# Reading the helix-end site of a DUF3368 protein with a nanobody

The residue to look at first is a histidine near the end of the target's last helix. It is aromatic, it can hydrogen bond, and all three CDR loops of the starting nanobody meet on it. The target is a DUF3368 domain-containing protein from Hydrogenothermaceae. Every structure and every binding outcome below is computed; nothing here was measured.

Target: MRKVVSNTTPILSFIKLNRIDILEKIYERILIPEAVFGEIQEGKNKYYIDISKEPWIEILKVENRKILEQLEKELDKGEAEAIALSLELPADLLLIDEKLGRRIAEEKGIKISGTIGILIKAKKQGIIKEVKPFIYELIEKGNYYEESFIKLILQHTGEM

Starting nanobody: DVQLVESGGGLVQPGGSLRLSCAASGDDFVFLVMGWYRQAPGKQRELVATITLDGKTNYADSVKGRFTISRDNAKNTVYLQMNSLRPEDTAVYYCNASFLGPLNKLVDYWGQGTLVTVSS

Predicted complex (target, then binder):
Amino acid sequence: MRKVVSNTTPILSFIKLNRIDILEKIYERILIPEAVFGEIQEGKNKYYIDISKEPWIEILKVENRKILEQLEKELDKGEAEAIALSLELPADLLLIDEKLGRRIAEEKGIKISGTIGILIKAKKQGIIKEVKPFIYELIEKGNYYEESFIKLILQHTGEM
Amino acid sequence: DVQLVESGGGLVQPGGSLRLSCAASGDDFVFLVMGWYRQAPGKQRELVATITLDGKTNYADSVKGRFTISRDNAKNTVYLQMNSLRPEDTAVYYCNASFLGPLNKLVDYWGQGTLVTVSS
């Protein structure tokens, strides 16, 4: 089975959409570190759900404390643990949206995707028909995307 | 790593037909727009045809009605059916594909090119 690790933000985005089923359908099983689980379960916004009830989400402990300590110098705890776990397993894919975290993960040879990439993959697989309504719902619910970037994505999918 | 491999070029007489194929490979990539460009000797590379993920097509005026672009999303493959070929269609044909890169930027990849020669 593929080892797919996720950071907090992609999971929260699909919680906001009320479509965490998309993550299960594409990846079958997602691995999250303890810090990411804690961040999701804090209930900081109105879109909270209890992900401990999702049998396809597995919580793992990061064992390599040295790598984690180095990553925490630049990254928040969730990002640092997600990258450390990805190196340790090793992961086949890391789901991460934050710009610095994506750059660090890529520099370490970790394959990455994020919320927009997941939506595009869902469209190709027929899980959703269009990415446009999902992107605009995320914007309404507080996600930020540059307007020119969204237009370019929609032109390339054929939805604009 | 992304790799685009063209095939199907060759020598053909005026009025003839060729079918170009381009297979794209790469883990976890979803190619959005795929297309064909061409470059004749001493000329700039020019658009021939593009096709979006949803199948919307765009053609250069010089090939409309003679060329047909299509894609097979399951195989990550784009095709160019070239009919009623003319000497001015002689060029190196390049496959192009775009995908959403790891830094949330659209990234274009190009194949090595396949030569099409239309000559008696």

## The site and the starting binder

Numbering runs sequentially along each chain as shown. The histidine is the target's H156. Around it are a greasy patch (I116, I120, F149, L152, I153), a basic strip (K111, K121, K123, K124) and the target's R102 beside E106.

On the binder, CDR1 puts V30 and L32 against I120, with D27 and D28 facing basic residues. In CDR2, L53 and D54 run along K123 and T157. In CDR3, L100 and L106 cover the greasy patch, while P102 and L103 reach the target's R102. This starting nanobody is the first baseline.

## CDR1 and CDR2 along the basic strip

The first design carries D27E, L53R and G101H. D27 forms a salt bridge with target K111. L53 packs on K123 and T157 and shares a backbone-to-backbone hydrogen bond with H156. G101 only grazes the target's R102. If D27E, L53R and G101H were made, binding of this binder to the target would probably be badly compromised. The model finds no dependable placement for the new residues, so there are no new contacts to read. One plausible factor is that L53R brings positive charge to a strip already rich in lysine. The baseline stays as it was.

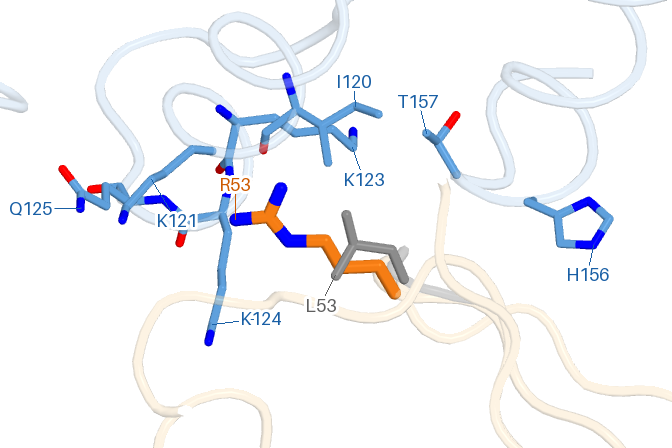
L53R, with the old side chain in gray, the new one in orange and target residues including K123, K124, H156 and T157 in blue, the variant laid onto the earlier design's pose. Throughout, dashed lines are the polar contacts of just the one model drawn; the discussion ignores those that don't recur across predictions.

The next design combines T52K, L53N and S98T. T52 packs on H156 and G158, L53 does the work just described, and S98 sits at the edge of H156. With T52K, L53N and S98T in place, predicted binding falls sharply. Again the modelled interface is too uncertain to assign contacts. Asparagine is smaller and more polar than leucine, so lost greasy packing at position 53 may contribute, but the three changes can't be separated. The baseline is unchanged.

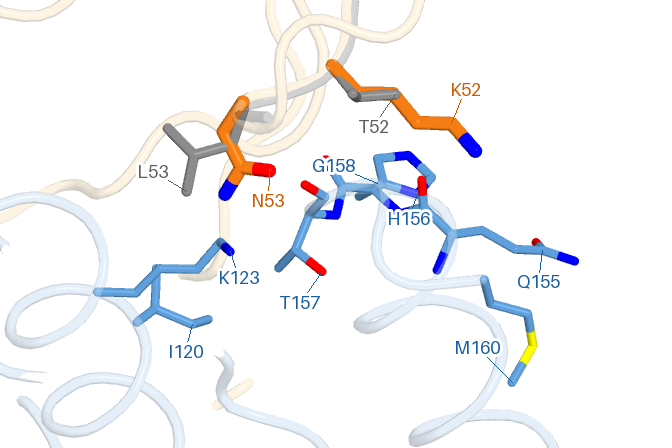
L53N and T52K near target residues K123, H156, T157 and G158, the variant laid onto the earlier design's pose.

## CDR3 at the target's R102

Now V33S, P102G and L103Q. V33 packs on H156. The binder's P102 makes a backbone hydrogen bond to the target's R102 and packs on E106 and I112, and L103 packs on that same arginine. Given V33S, P102G and L103Q, the variant is expected to surpass the baseline in binding the target. S33 still packs on H156 and adds a hydrogen bond to it. G102 keeps its backbone hydrogen bond but loses the packing. Q103 hydrogen bonds to E106 and to the backbone of the target's R102, and packs on both residues. A likely reason is that polar side chains suit these polar neighbors better than greasy ones, though the gain belongs to the trio. All three mutations carry forward into the new baseline.

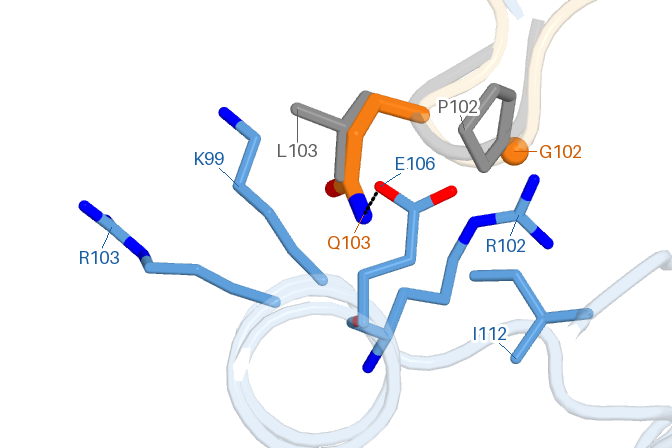
L103Q and P102G beside target residues R102, E106 and I112.

## CDR2 at G158 and the leucines of CDR3

K56Q and L106V come next. K56 packs on G158 and hydrogen bonds to its backbone, while L106 packs on L152 and H156. K56Q plus L106V on the binder: predicted binding down vs. the baseline. Yet Q56 and V106 keep all of those contacts, so the contact picture doesn't explain the drop. Valine is smaller than leucine and may simply fill the space less well. The baseline stays.

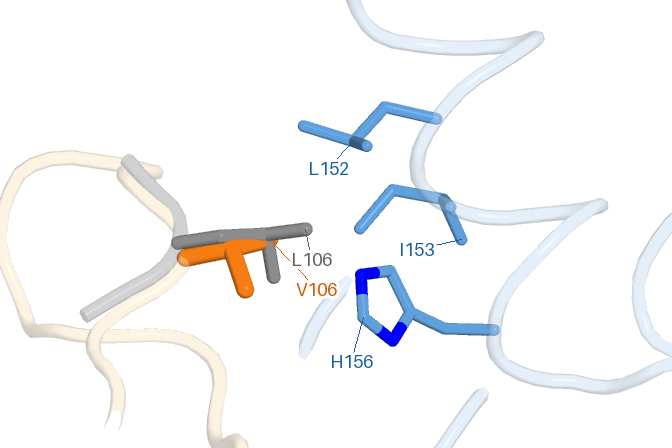
L106V against target residues L152, I153 and H156.

L100Y and L106D hit both CDR3 leucines. L100 packs on I116, I120, F149 and I153, and L106 on L152 and H156. According to the prediction, the L100Y and L106D variant binds the target far worse than the baseline. Neither new side chain gets a trustworthy position. Putting a charged aspartate against L152 is a probable cost, though L100Y may add its own. Both leucines stay.

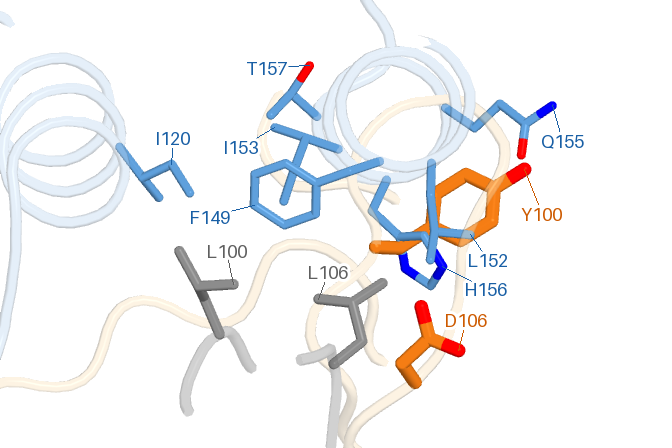
L106D and L100Y near target residues I120, F149, L152, I153 and H156, the variant laid onto the earlier design's pose.

Another design joins T52V, D54P and L100N. T52 packs on H156 and G158. D54 forms a salt bridge with K123, pairs backbone-to-backbone with T157 and packs on it, despite having the like-charged E159 close by. L100 is in its greasy pocket. If T52V, D54P and L100N were made, binding would probably be severely compromised. The new contacts can't be read with any confidence. Proline has no charge to offer K123, and asparagine is a polar guest among greasy residues; either could hurt. Nothing carries forward.

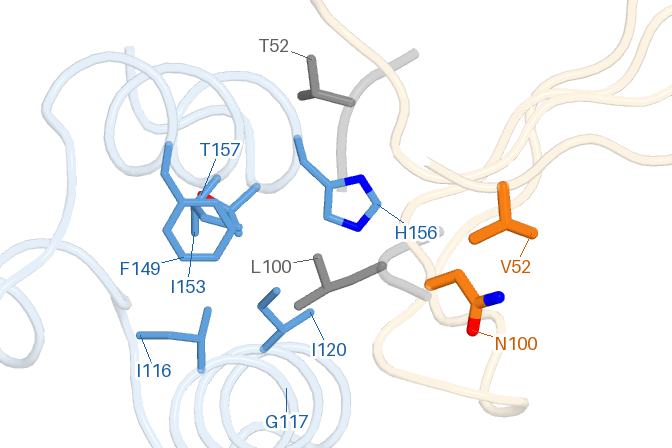
L100N and T52V near target residues I116, I120, F149, I153 and H156.

S98T, L100V and L106R revisit CDR3. S98 barely reaches H156, and the two leucines hold the greasy contacts already described. With S98T, L100V and L106R in place, predicted binding drops a long way. The model cannot settle the altered residues. L106R places a charge where leucine met L152, which is a reasonable suspect, but the design doesn't isolate it. The baseline holds.

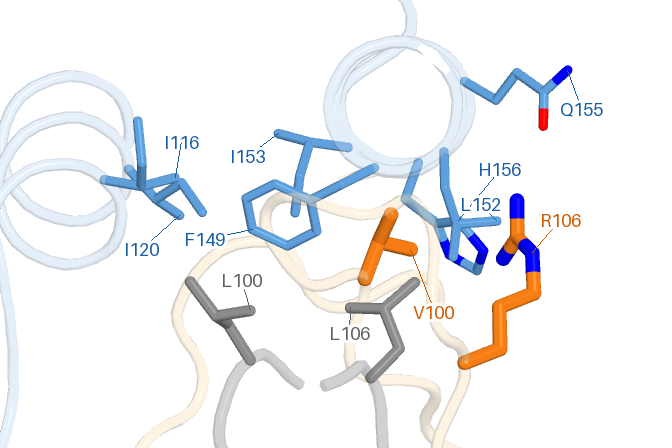
L100V and L106R near target residues I116, F149, L152, I153 and H156, the variant laid onto the earlier design's pose.

## D54 and its neighbors

L32I and D54P are paired here. L32 packs on I120 and H156, and D54 has its salt bridge with K123 and its backbone pairing with T157. Given L32I and D54P, the variant is expected to fall far short of the baseline in binding the target. No reliable new contacts emerge. Isoleucine is still greasy and about the same size as leucine, so the missing charge at position 54 looks the likelier problem, without being proven. Neither mutation is kept.

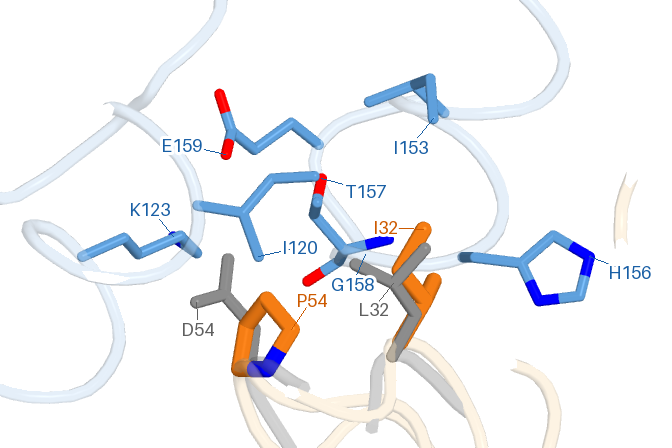
D54P and L32I near target residues I120, K123, H156, T157 and G158, the variant laid onto the earlier design's pose.

F29N and D54P follow. F29 has no lasting contact with the target, while D54 is as before. F29N plus D54P on the binder: predicted binding far down vs. the baseline. This time the contacts are readable. N29 just grazes K124, and P54 packs on T157 and G158 but has no salt bridge with K123. D28 gains a salt bridge with K121. Meanwhile T52 loses G158, L53 loses its packing on T157, and K56 loses its hydrogen bond to G158. The missing charge pair at K123 is a likely part of the cost. The baseline remains.

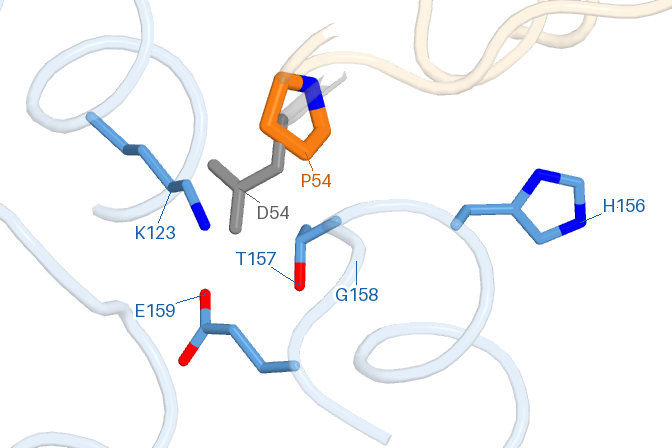
D54P near target residues K123, H156, T157, G158 and E159.

T52L comes with Q103N. T52 packs on H156 and G158; Q103 packs on and hydrogen bonds with the target's R102 and E106. According to the prediction, the T52L and Q103N variant binds the target much worse than the baseline. L52 keeps the old packing, but N103 only skims the target's R102 and E106. D54 picks up G158 and moves away from E159, yet loses its salt bridge with K123. Asparagine is shorter than glutamine, which may explain the weak reach at 103. Both changes are dropped.

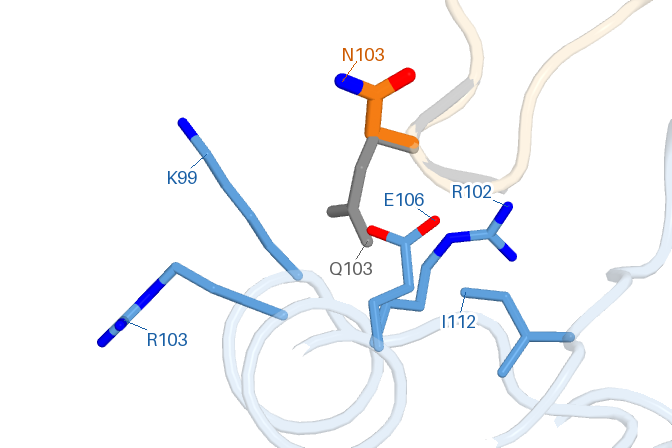
Q103N beside target residues R102, E106 and I112.

## CDR1 over I120 and H156

D27S and L32Y change CDR1 alone. In the current baseline D27 only brushes K121, while L32 packs on I120 and H156. If D27S and L32Y were made, binding would probably be heavily compromised. The altered loop has no clear modelled placement. Tyrosine is bulkier than leucine and may not fit the same space, though the loss of D27's negative charge could also matter. The baseline is untouched.

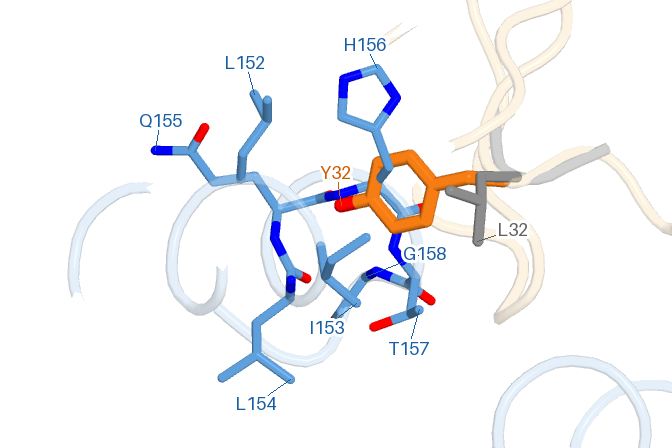
L32Y near target residues L152, I153, H156 and T157, the variant laid onto the earlier design's pose.

V30L and T52P are next. V30 packs on I120, K121 and K124, and T52 on H156 and G158. With V30L and T52P in place, predicted binding falls. Both new residues keep those contacts. The changes are next door: D54 stops packing on T157 and is no longer close to E159, and K56 loses its hydrogen bond to the backbone of G158. Proline restricts the backbone, so it may disturb CDR2 around it. The baseline stays.

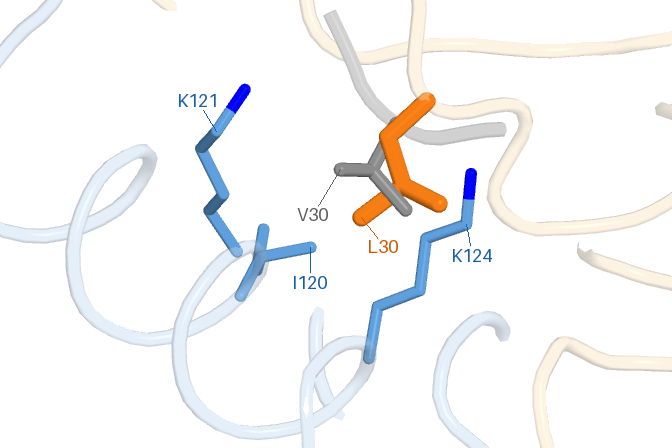
V30L near target residues I120, K121 and K124.

## The stem and tip of CDR3

S98K and F99E sit side by side. S98 scarcely touches H156, and F99 has no lasting target contact. Given S98K and F99E, the variant is expected to surpass the baseline in binding the target. K98 now packs on H156, while E99 still makes no stable contact. D54 gains packing on G158, and D28 loses a salt bridge with K111. Lysine's longer side chain probably helps it reach the histidine; E99's share is unclear. Both mutations join the baseline.

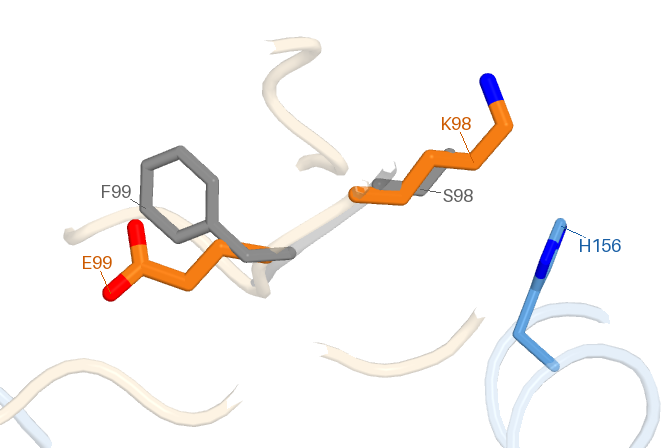
S98K and F99E near target residue H156.

K56I and Q103D test two polar contacts. K56 hydrogen bonds to the backbone of G158 and M160, and Q103 engages the target's R102 and E106. K56I plus Q103D on the binder: predicted binding down vs. the baseline. I56 merely skirts G158, and D103 has no lasting contact. F29 gains K111, but L100 loses I120. Isoleucine's side chain cannot hydrogen bond, which fits the loss at 56. Neither mutation is adopted.

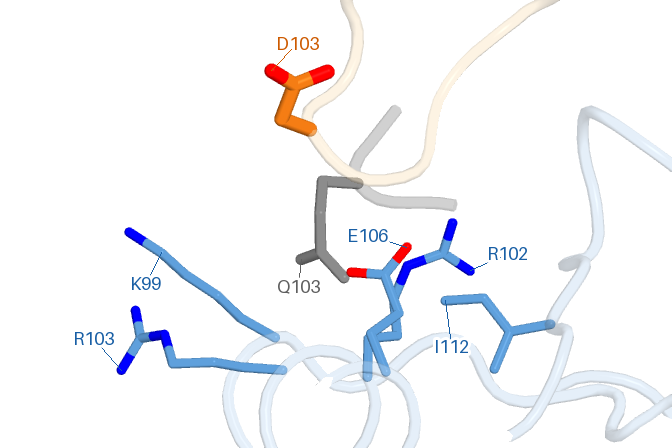
Q103D beside target residues R102, E106 and I112.

F29P and G101D follow. F29 lightly touches K111, and G101 does the same to the target's R102. According to the prediction, the F29P and G101D variant binds the target better than the baseline. P29 makes a backbone hydrogen bond to K124, and D27 gains one to K111, while N73 gives up its own to K124. D101 has no stable contact. Proline's rigidity may help hold CDR1 in place, but the pair isn't separated. Both mutations carry forward.

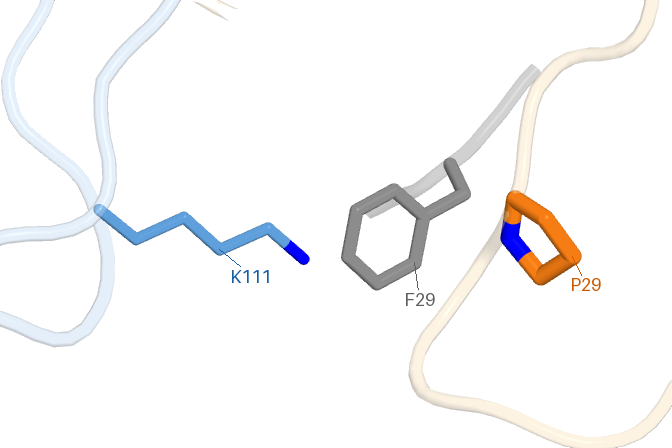
F29P near target residue K111.

G102N and L106Y return to CDR3. The binder's G102 lightly touches the target's R102, E106 and I112, and L106 packs on L152 and H156. If G102N and L106Y were made, binding would probably be greatly compromised. N102 packs on the target's R102, but Q103 loses its contacts with that arginine. Y106 keeps L152 and loses H156, and L53 loses K124. Tyrosine's extra bulk may be a poor fit at 106. The baseline stands.

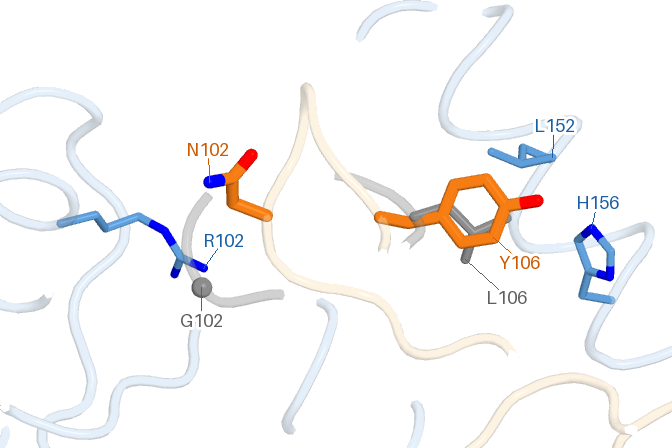
G102N and L106Y near target residues R102, L152 and H156, the old binder laid onto the new pose.

The overall best is therefore the baseline carrying F29P, V33S, S98K, F99E, G101D, P102G and L103Q, predicted to bind far better than the starting nanobody.

Final nanobody: DVQLVESGGGLVQPGGSLRLSCAASGDDPVFLSMGWYRQAPGKQRELVATITLDGKTNYADSVKGRFTISRDNAKNTVYLQMNSLRPEDTAVYYCNAKELDGQNKLVDYWGQGTLVTVSS

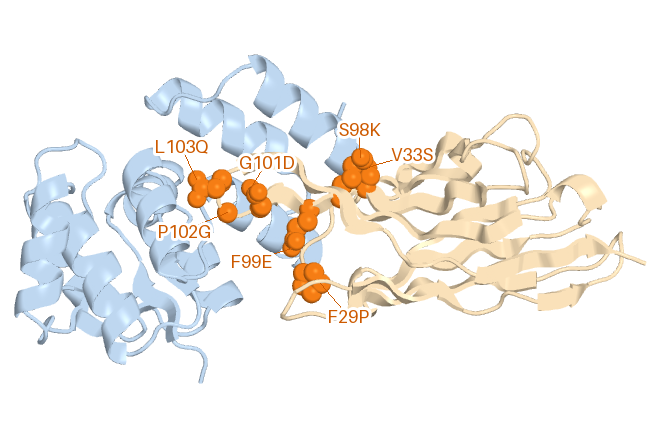
The whole final complex, with the target in pale blue, the binder in pale orange and the side chains that differ from the start as orange spheres.

## What this target wants from a binder

The predictions favor leucine at 100 and 106, over the greasy patch. Every replacement tried there lowers predicted binding, whether smaller, polar, charged or aromatic, though always alongside another mutation. L32 and L53 also look worth keeping, with the same caveat.

At 54, they favor aspartate facing K123; D54P does badly in each of its three pairings. T52 and K56 look best left alone, even where their replacements keep contact. Around H156, S33 and K98 both belong to improved designs. At the target's R102 and E106, glutamine at 103 does better than the shorter asparagine or aspartate, next to a glycine at 102.

What to avoid, then, is charge or extra bulk against the greasy patch, added positive charge along the lysines, and proline at 52 or 54. Proline at 29 is a different case, since it arrives with a gain. Most of these mutations were modelled in company, so treat each single-residue lesson as a lead to test alone.